Changing a nanobody against a BON domain

The surface covered by this nanobody was one face of a helix, with its adjoining loops, on a BON domain-containing protein from Rosistilla. All structures and outcomes here were computed, and none was measured in an assay.

Target: MRTDIPGTLEVPMRRDLAASPTIDNAYALLASSPHFRYGHHGLTIREDADGSLEIDGRVMSYFLKQAVQEAIRPLGVTIVNRVNVA

Starting nanobody: QVQLVESGGGLVQAGGSLRLSCAASGLTVSSNPMGWFRQAPGKEREFVAAILRGDITNYADSVKGRFTISRDNSKNTQYLQMNSLKPEDTAVYYCAALDSRALRLGRAWAYWGQGTQVTVSS

Computed backbone of the complex, before any changes:
Amino acid sequence: MRTDIPGTLEVPMRRDLAASPTIDNAYALLASSPHFRYGHHGLTIREDADGSLEIDGRVMSYFLKQAVQEAIRPLGVTIVNRVNVA
Amino acid sequence: QVQLVESGGGLVQAGGSLRLSCAASGLTVSSNPMGWFRQAPGKEREFVAAILRGDITNYADSVKGRFTISRDNSKNTQYLQMNSLKPEDTAVYYCAALDSRALRLGRAWAYWGQGTQVTVSS
Repeated sequence: MRTDIPGTLEVPMRRDLAASPTIDNAYALLASSPHFRYGHHGLTIREDADGSLEIDGRVMSYFLKQAVQEAIRPLGVTIVNRVNVA
Repeated sequence: QVQLVESGGGLVQAGGSLRLSCAASGLTVSSNPMGWFRQAPGKEREFVAAILRGDITNYADSVKGRFTISRDNSKNTQYLQMNSLKPEDTAVYYCAALDSRALRLGRAWAYWGQGTQVTVSS
């Protein structure tokens, strides 16, 4: 589909709209953590253009905010932890 | 329909080894994060090991250095090699898989096998 036209917005190009091995691996690591054994409760992970991951959402403690980052650390990518503590 | 079938469990002496297998159908082992969990009587199910896209592996601290997860894509099967087994490794071991569509919705591991018993005696 080539006709694209600068002012025409059909579907925005977002890194988190399609499958991403890095994002999928991050969610898998999160799901493997004992702190999130019953699900990650609305945490979202996006990949920036430079390959870093931004994590958003809400957790119940600063300990859990850190646990999100620690779970994903094995990927070896830069993590921007924007998770809020409720 | 996704099916995960574990095998290779049994009774083994402490210090011994077992290799668990998980044959998958209805999903592709190379394309999906795969893992092992275990549950001992009276305890909650706990994470053991995972193999992610790109063959990135992750292990629970209690098994690092003793257990190795791997997969054989031609057989659509993942494996857990368990060495230096201890009585505290006694549990039902479950194969698990993540569904890429459910991953980002905050869901836990989506597909589970029926489990295979591992018993480590002193």

Numbering runs sequentially along each chain. Initially, the nanobody's CDR loops lay against the target helix around Asp24, Asn25, Tyr27, Ala28 and Leu29, while framework Glu44 reached target Arg37 and Tyr38. Every change was made in the nanobody, and each mutant was compared with the incumbent, the best design up to that point.

1. Leu52→Lys + Arg104→Ser. In CDR2, Leu52 rested against target Asn25 and Leu29; in CDR3, Arg104 touched target Ala18, Ile23 and Tyr27 and formed a salt bridge with Asp24. Predicted binding was sharply reduced. No reliable pose emerged, and either a charge beside the greasy target Leu29 or the missing salt bridge could have been responsible.

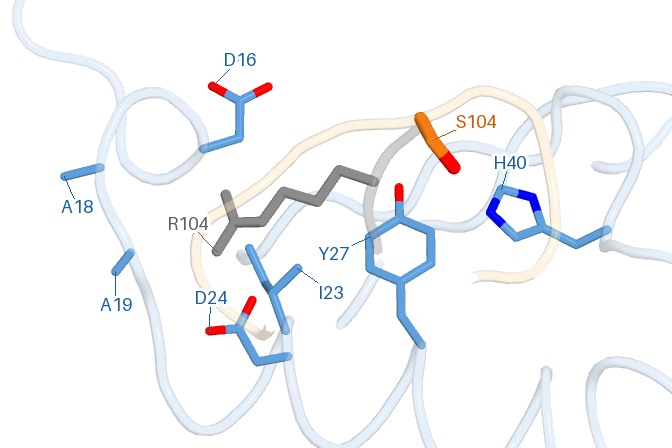
Arg104→Ser on the incumbent's pose near target Asp24 and Tyr27, with the old side chain gray, the new one orange and target residues blue. Throughout, dashed lines are the polar contacts of just the one model drawn; the text goes by what most predictions agree on, which may be fewer bonds.

2. Pro33→Arg + Ala50→Gly + Arg53→Asn. Pro33 of CDR1 touched target Ala28; in CDR2, Ala50 grazed target Ser32, and Arg53 engaged target Pro21, Asp24 and Asn25. Predicted binding was essentially unchanged. Gly50 lost contact and Asn53 kept only a backbone hydrogen bond to target Asn25, but Arg33 hydrogen-bonded to target Pro21 and Asn25, perhaps compensating.

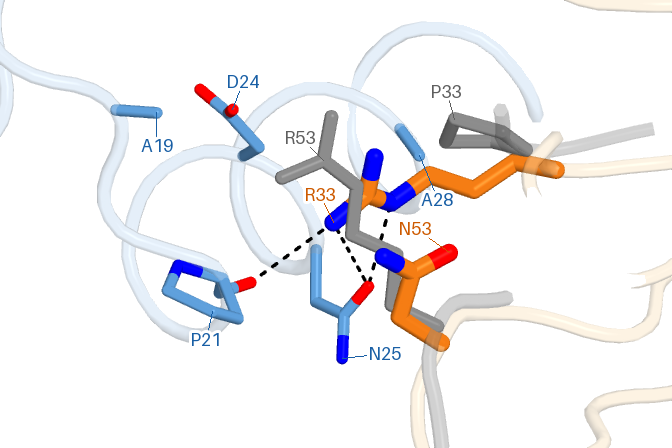
Pro33→Arg + Arg53→Asn near target Pro21, Asp24 and Asn25.

3. Ala108→Val. This CDR3 alanine had no lasting target contact. The mutant outperformed in silico and became the incumbent. In a shifted pose, Val108 met target Leu9, Val11, Tyr27 and Ala31, suggesting that the larger side chain buried more hydrophobic surface. Nanobody Ser100 also gained a hydrogen bond to target Asp24.

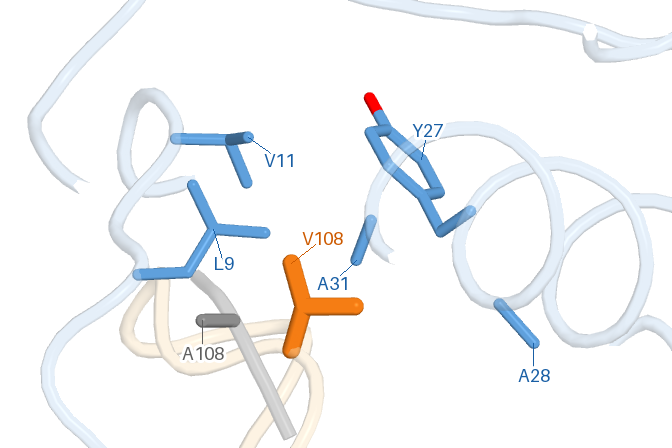
Ala108→Val, overlaid on the new pose, near target Leu9, Val11, Tyr27 and Ala31.

4. Leu52→Val. The leucine lay against target Asn25 and Leu29. Shortening it was expected to reduce affinity. Valine reached the same partners, but nanobody Asn58 lost target Leu29, so the shorter, β-branched side chain may have fitted this patch less well.

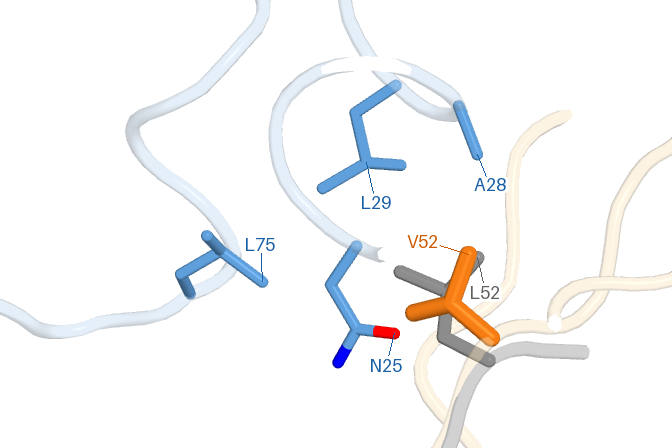
Leu52→Val beside target Asn25 and Leu29.

5. Arg53→Phe + Leu105→Ser + Arg107→Thr. Arg53 contacted target Pro21 and Asn25, while CDR3's Leu105 and Arg107 only brushed target Met13 and Leu9, respectively. The mutant performed about equally in silico. The pose moved, leaving Ser105 and Thr107 with little contact. Phe53 covered target Pro21 and Asp24 and kept the backbone bond to Asn25, which needs no particular side chain.

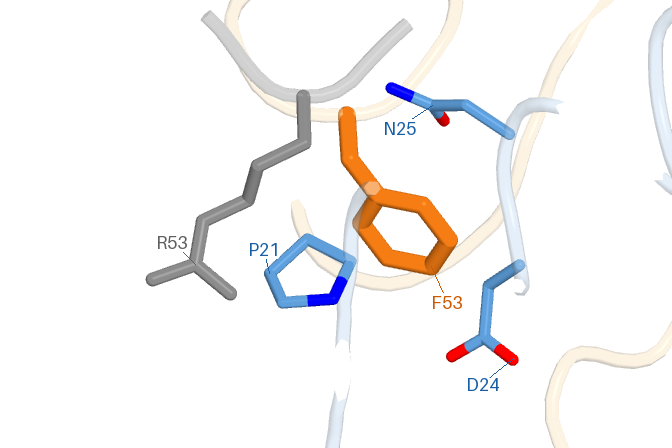
Arg53→Phe beside target Pro21, Asp24 and Asn25.

6. Leu52→Phe. Leu52 still sat against target Asn25 and Leu29. The change was predicted to destabilize the complex severely, and no dependable pose was found. With valine also disfavored, hydrophobicity alone seemed insufficient: the site probably required leucine's size and shape.

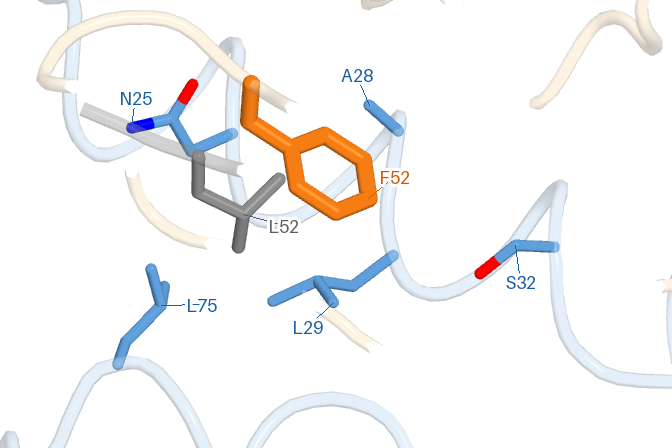
Leu52→Phe near target Asn25, Ala28 and Leu29.

7. Leu98→Phe + Arg104→Glu. CDR3's Leu98 touched target Asp24, Tyr27 and Ala28; Arg104 now touched target Leu17 and bonded backbone to backbone with Arg14. Predicted binding stayed about level. Phe98 retained only target Asp24 and Glu104 disengaged, but the shifted pose brought nanobody Phe37 against target Tyr38, possibly offsetting those losses.

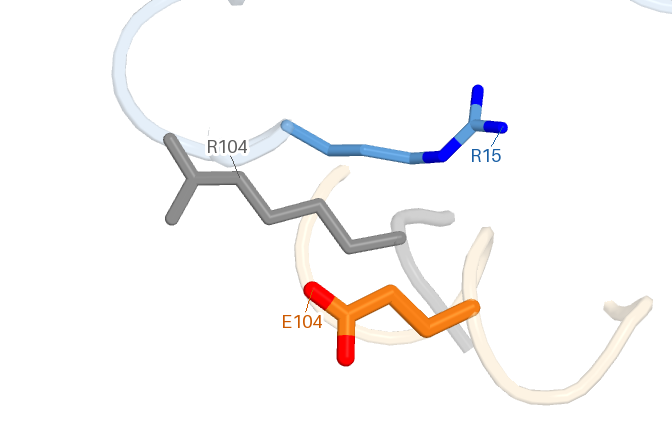
Arg104→Glu, overlaid on the new pose, near target Arg15.

8. Leu52→Asn + Arg53→His + Leu103→Met. Leu52 contacted target Asn25 and Leu29, Arg53 target Pro21 and Asn25, and CDR3's Leu103 target Asp24 and Tyr27. The mutant underperformed badly in silico and could not be placed reliably. Given the single changes at position 52, the polar asparagine was a likely, though unisolated, cause.

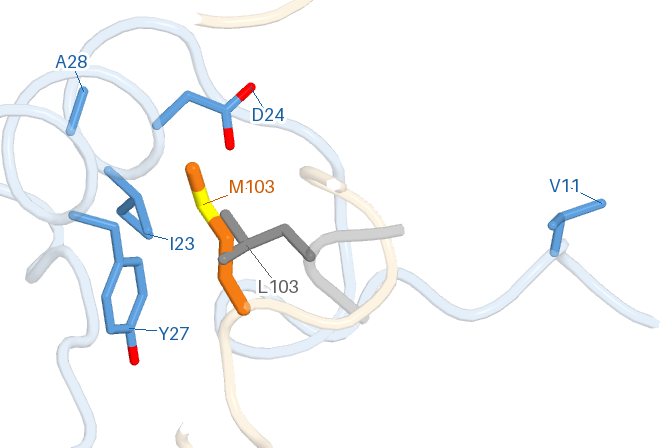
Leu103→Met near target Ile23, Asp24 and Tyr27.

9. Pro33→Asn. The proline nestled against target Asp24 and Ala28. Replacing it was expected to hurt binding. Asn33 hydrogen-bonded to target Asp24 and Asn25, yet the pose shifted and several CDR3 contacts disappeared. The new bonds apparently did not repay that disturbance.

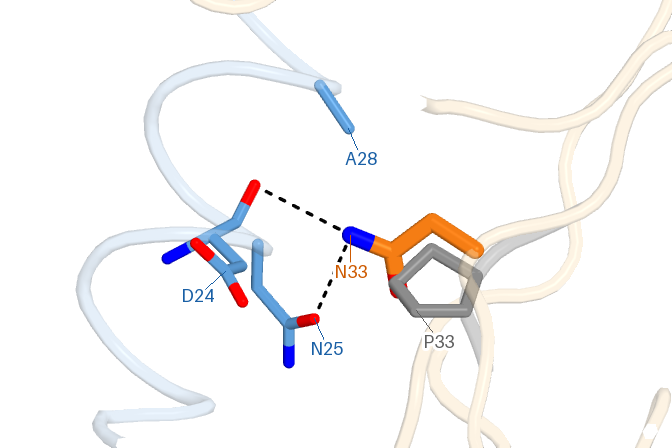
Pro33→Asn beside target Asp24, Asn25 and Ala28.

10. Leu52→Gln + Ile56→Pro + Gly106→Ala. Leu52 covered target Asn25 and Leu29, CDR2's Ile56 skimmed target Asn25, Pro74 and Leu75, and CDR3's Gly106 shared a backbone hydrogen bond with target Val11. Predicted binding was greatly reduced, with no trustworthy pose. Losing leucine might have sufficed, although proline or alanine could also have strained the loops.

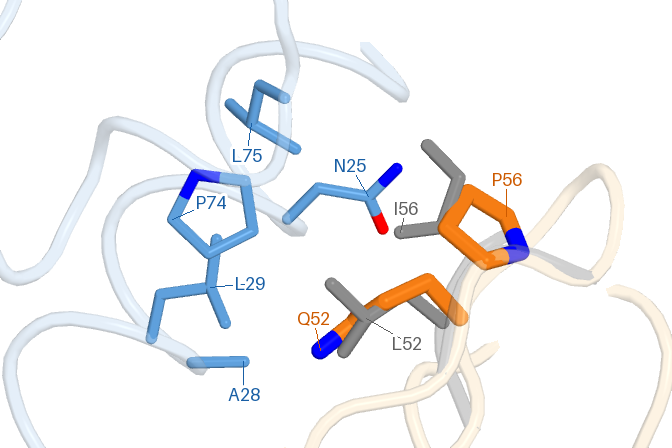
Leu52→Gln + Ile56→Pro on the incumbent's pose, near target Asn25, Leu29, Pro74 and Leu75.

11. Leu52→Ser + Gly106→Trp. The leucine touched target Asn25 and Leu29, and the glycine bonded to the backbone of target Val11. The pair was expected to reduce affinity drastically, and the pose was again unresolved. Serine would offer little hydrophobic cover, while tryptophan might have crowded CDR3.

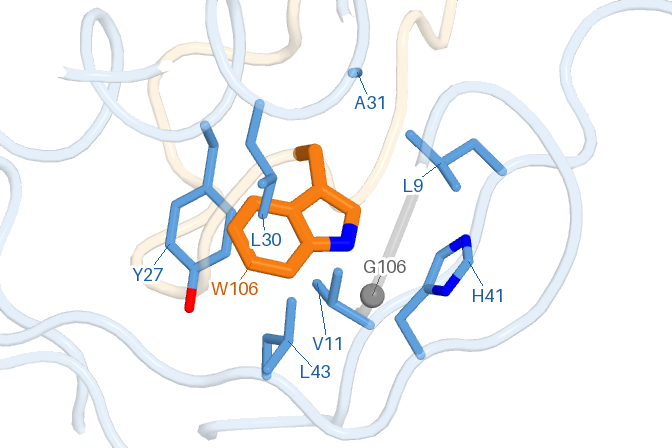
Gly106→Trp on the incumbent's pose, near target Leu9, Val11 and Tyr27.

12. Leu103→Ala + Gly106→Gln + Arg107→Leu. Leu103 contacted target Asp24 and Tyr27, Gly106 bonded to target Val11, and Arg107 grazed target Leu9. Together the changes were predicted to stabilize the complex, and all were carried forward. In a new pose, Ala103 kept target Tyr27, Gln106 met target His40, and Leu107 settled against target Tyr27, Leu30 and Ala31. That nonpolar patch plausibly suited leucine, though no change was tested alone.

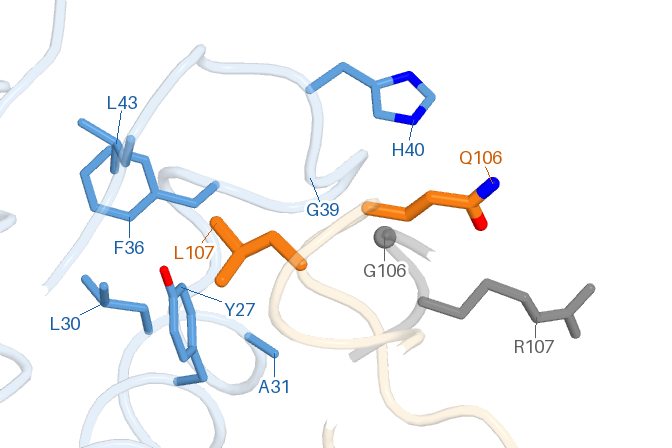
Arg107→Leu + Gly106→Gln, overlaid on the new pose, near target Tyr27, Leu30, Ala31 and His40.

13. Ser100→Asp. This CDR3 serine hydrogen-bonded to target Asp24. Predicted binding was reduced. Asp100 made no steady contact, and nearby CDR3 contacts were lost too, probably because a compatible hydroxyl had given way to a carboxylate that repelled the target's own.

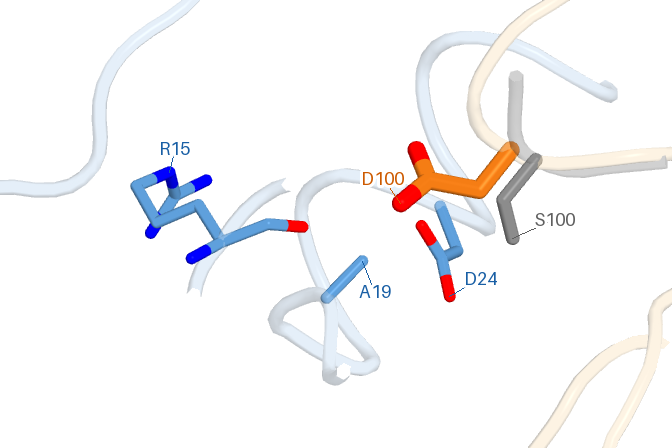
Ser100→Asp near target Arg15, Ala19 and Asp24.

14. Asn58→Ser. In CDR2, Asn58 leaned on target Leu29. The change was expected neither to help nor to hurt appreciably. Ser58 only grazed that leucine, suggesting that asparagine's contact had contributed little.

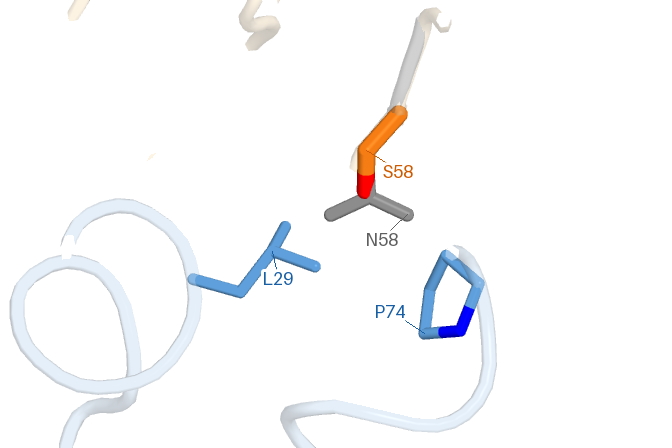
Asn58→Ser near target Leu29 and Pro74.

15. Ala103→Arg + Leu105→Ile + Leu107→Val. Ala103 touched target Tyr27, Leu105 brushed target His40, and Leu107 covered target Tyr27, Leu30 and Ala31. This mutant underperformed in silico. As the pose shifted, Arg103 formed a salt bridge with target Asp24, and Ile105 took over the patch that Val107 vacated. However, nanobody Glu44 and Ser100 lost their bonds to target Arg37 and Asp24, which may have outweighed the gains.

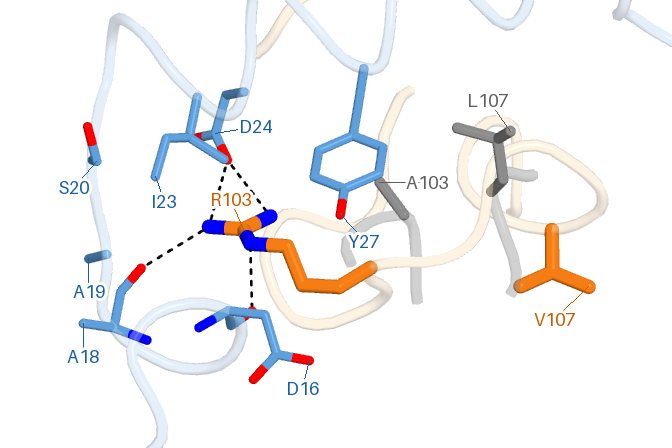
Ala103→Arg + Leu107→Val, overlaid on the new pose, near target Ile23, Asp24 and Tyr27.

16. Arg53→Ala + Leu98→Ser + Arg104→Lys. Arg53 engaged target Pro21, Asn25 and, through a salt bridge, Asp24; Leu98 touched target Asp24 and Ala28, and Arg104 target Ala18 and Tyr27. The combination was predicted to destabilize the complex. Only Ala53's backbone bond to target Asn25 survived at these positions. Each had tolerated other substitutions earlier, so the accumulated losses may have mattered most.

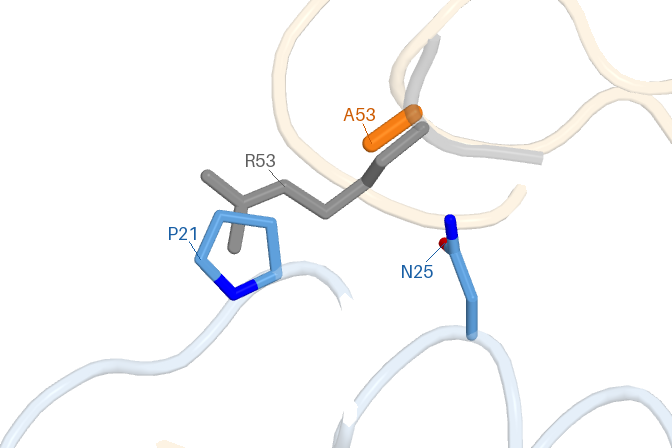
Arg53→Ala, overlaid on the new pose, near target Pro21 and Asn25.

17. Pro33→Tyr. Pro33 lay against target Asp24 and Ala28. The change was expected to hurt binding considerably. Tyr33 kept both partners, but the pose moved and nanobody Arg53, Leu98 and Ser100 lost contacts with target Asp24. A rigid ring perhaps wedged in where the flexible arginine of mutant 2 could bend aside.

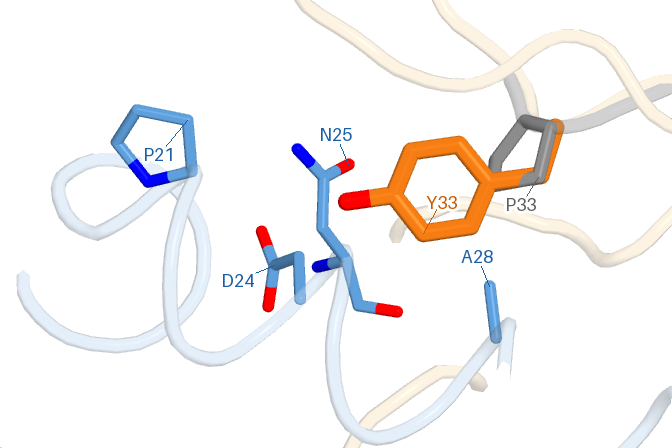
Pro33→Tyr, overlaid on the new pose, near target Asp24, Asn25 and Ala28.

18. Asn58→His + Trp109→Tyr. Asn58 touched target Leu29, while CDR3's Trp109 covered target Ala28 and Ala31 and hydrogen-bonded to Ser32. The pair was expected to enhance affinity, giving a new incumbent. His58 kept target Leu29, and Tyr109 kept target Ala31 and Ser32. Nanobody Arg45 gained a backbone bond to target Arg37, and Leu107 reached target Phe36. The smaller ring may have allowed closer seating, but the two changes were not separated.

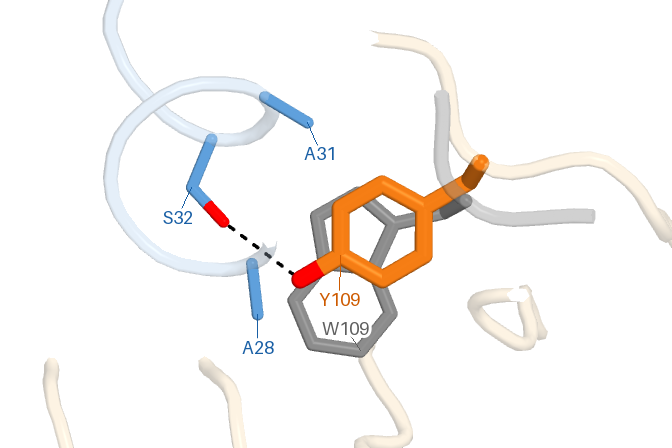
Trp109→Tyr beside target Ala28, Ala31 and Ser32.

19. Pro33→Asn + Leu105→Phe + Leu107→Ile. Pro33 touched target Asp24 and Ala28, Leu105 skimmed the target loop around His41, and Leu107 contacted target Tyr27, Leu30, Phe36, Gly39 and His40. The mutant underperformed by a wide margin in silico. Asn33 bonded to the backbone of target Asp24, Phe105 stayed peripheral and Ile107 remained in the patch, but nanobody Glu44 and Arg45 lost contacts with target Arg37. Asn33, already unfavorable alone, probably contributed.

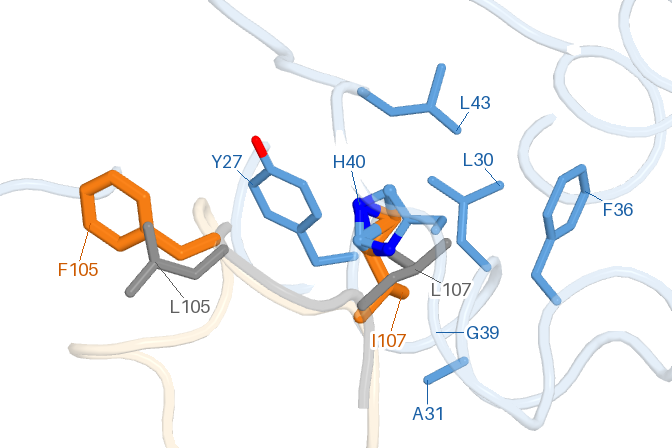
Leu107→Ile + Leu105→Phe near target Tyr27, Leu30, Phe36 and His40.

Mutant 18 was the best overall, with a confidently modelled interface and far better predicted binding than the start. It carried Asn58→His + Leu103→Ala + Gly106→Gln + Arg107→Leu + Ala108→Val + Trp109→Tyr.

Final nanobody: QVQLVESGGGLVQAGGSLRLSCAASGLTVSSNPMGWFRQAPGKEREFVAAILRGDITHYADSVKGRFTISRDNSKNTQYLQMNSLKPEDTAVYYCAALDSRAARLQLVYAYWGQGTQVTVSS

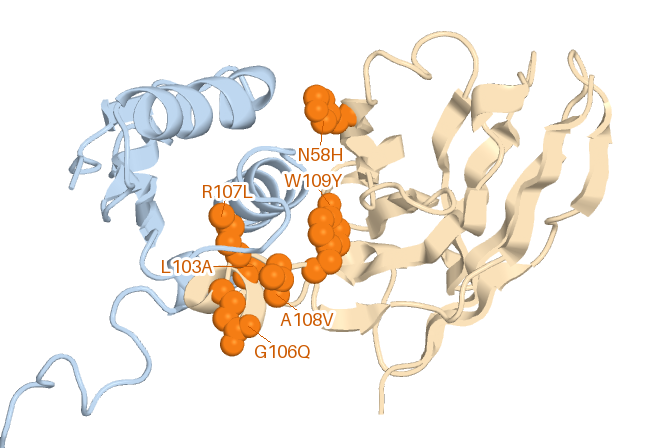
The final complex, with the target pale blue, the nanobody pale orange and changed side chains as orange spheres.

Against this target, the predictions favored closely fitting nonpolar side chains along the helix. Nanobody position 52 needed leucine against target Asn25 and Leu29, and compact Pro33 suited target Asp24 and Ala28. Leu107 covered the patch around target Tyr27, Leu30 and Phe36, while Tyr109 met target Ala31 and Ser32. Valine beat alanine at position 108, although its direct contacts did not persist in the final pose.

Polar contacts completed the modelled interface: nanobody Ser100 and Arg53 with target Asp24, and framework Glu44 and Arg45 with target Arg37. The predictions argued against replacing Leu52, placing an acid at position 100, putting asparagine or tyrosine at position 33, and gaining local bonds at the cost of established contacts elsewhere.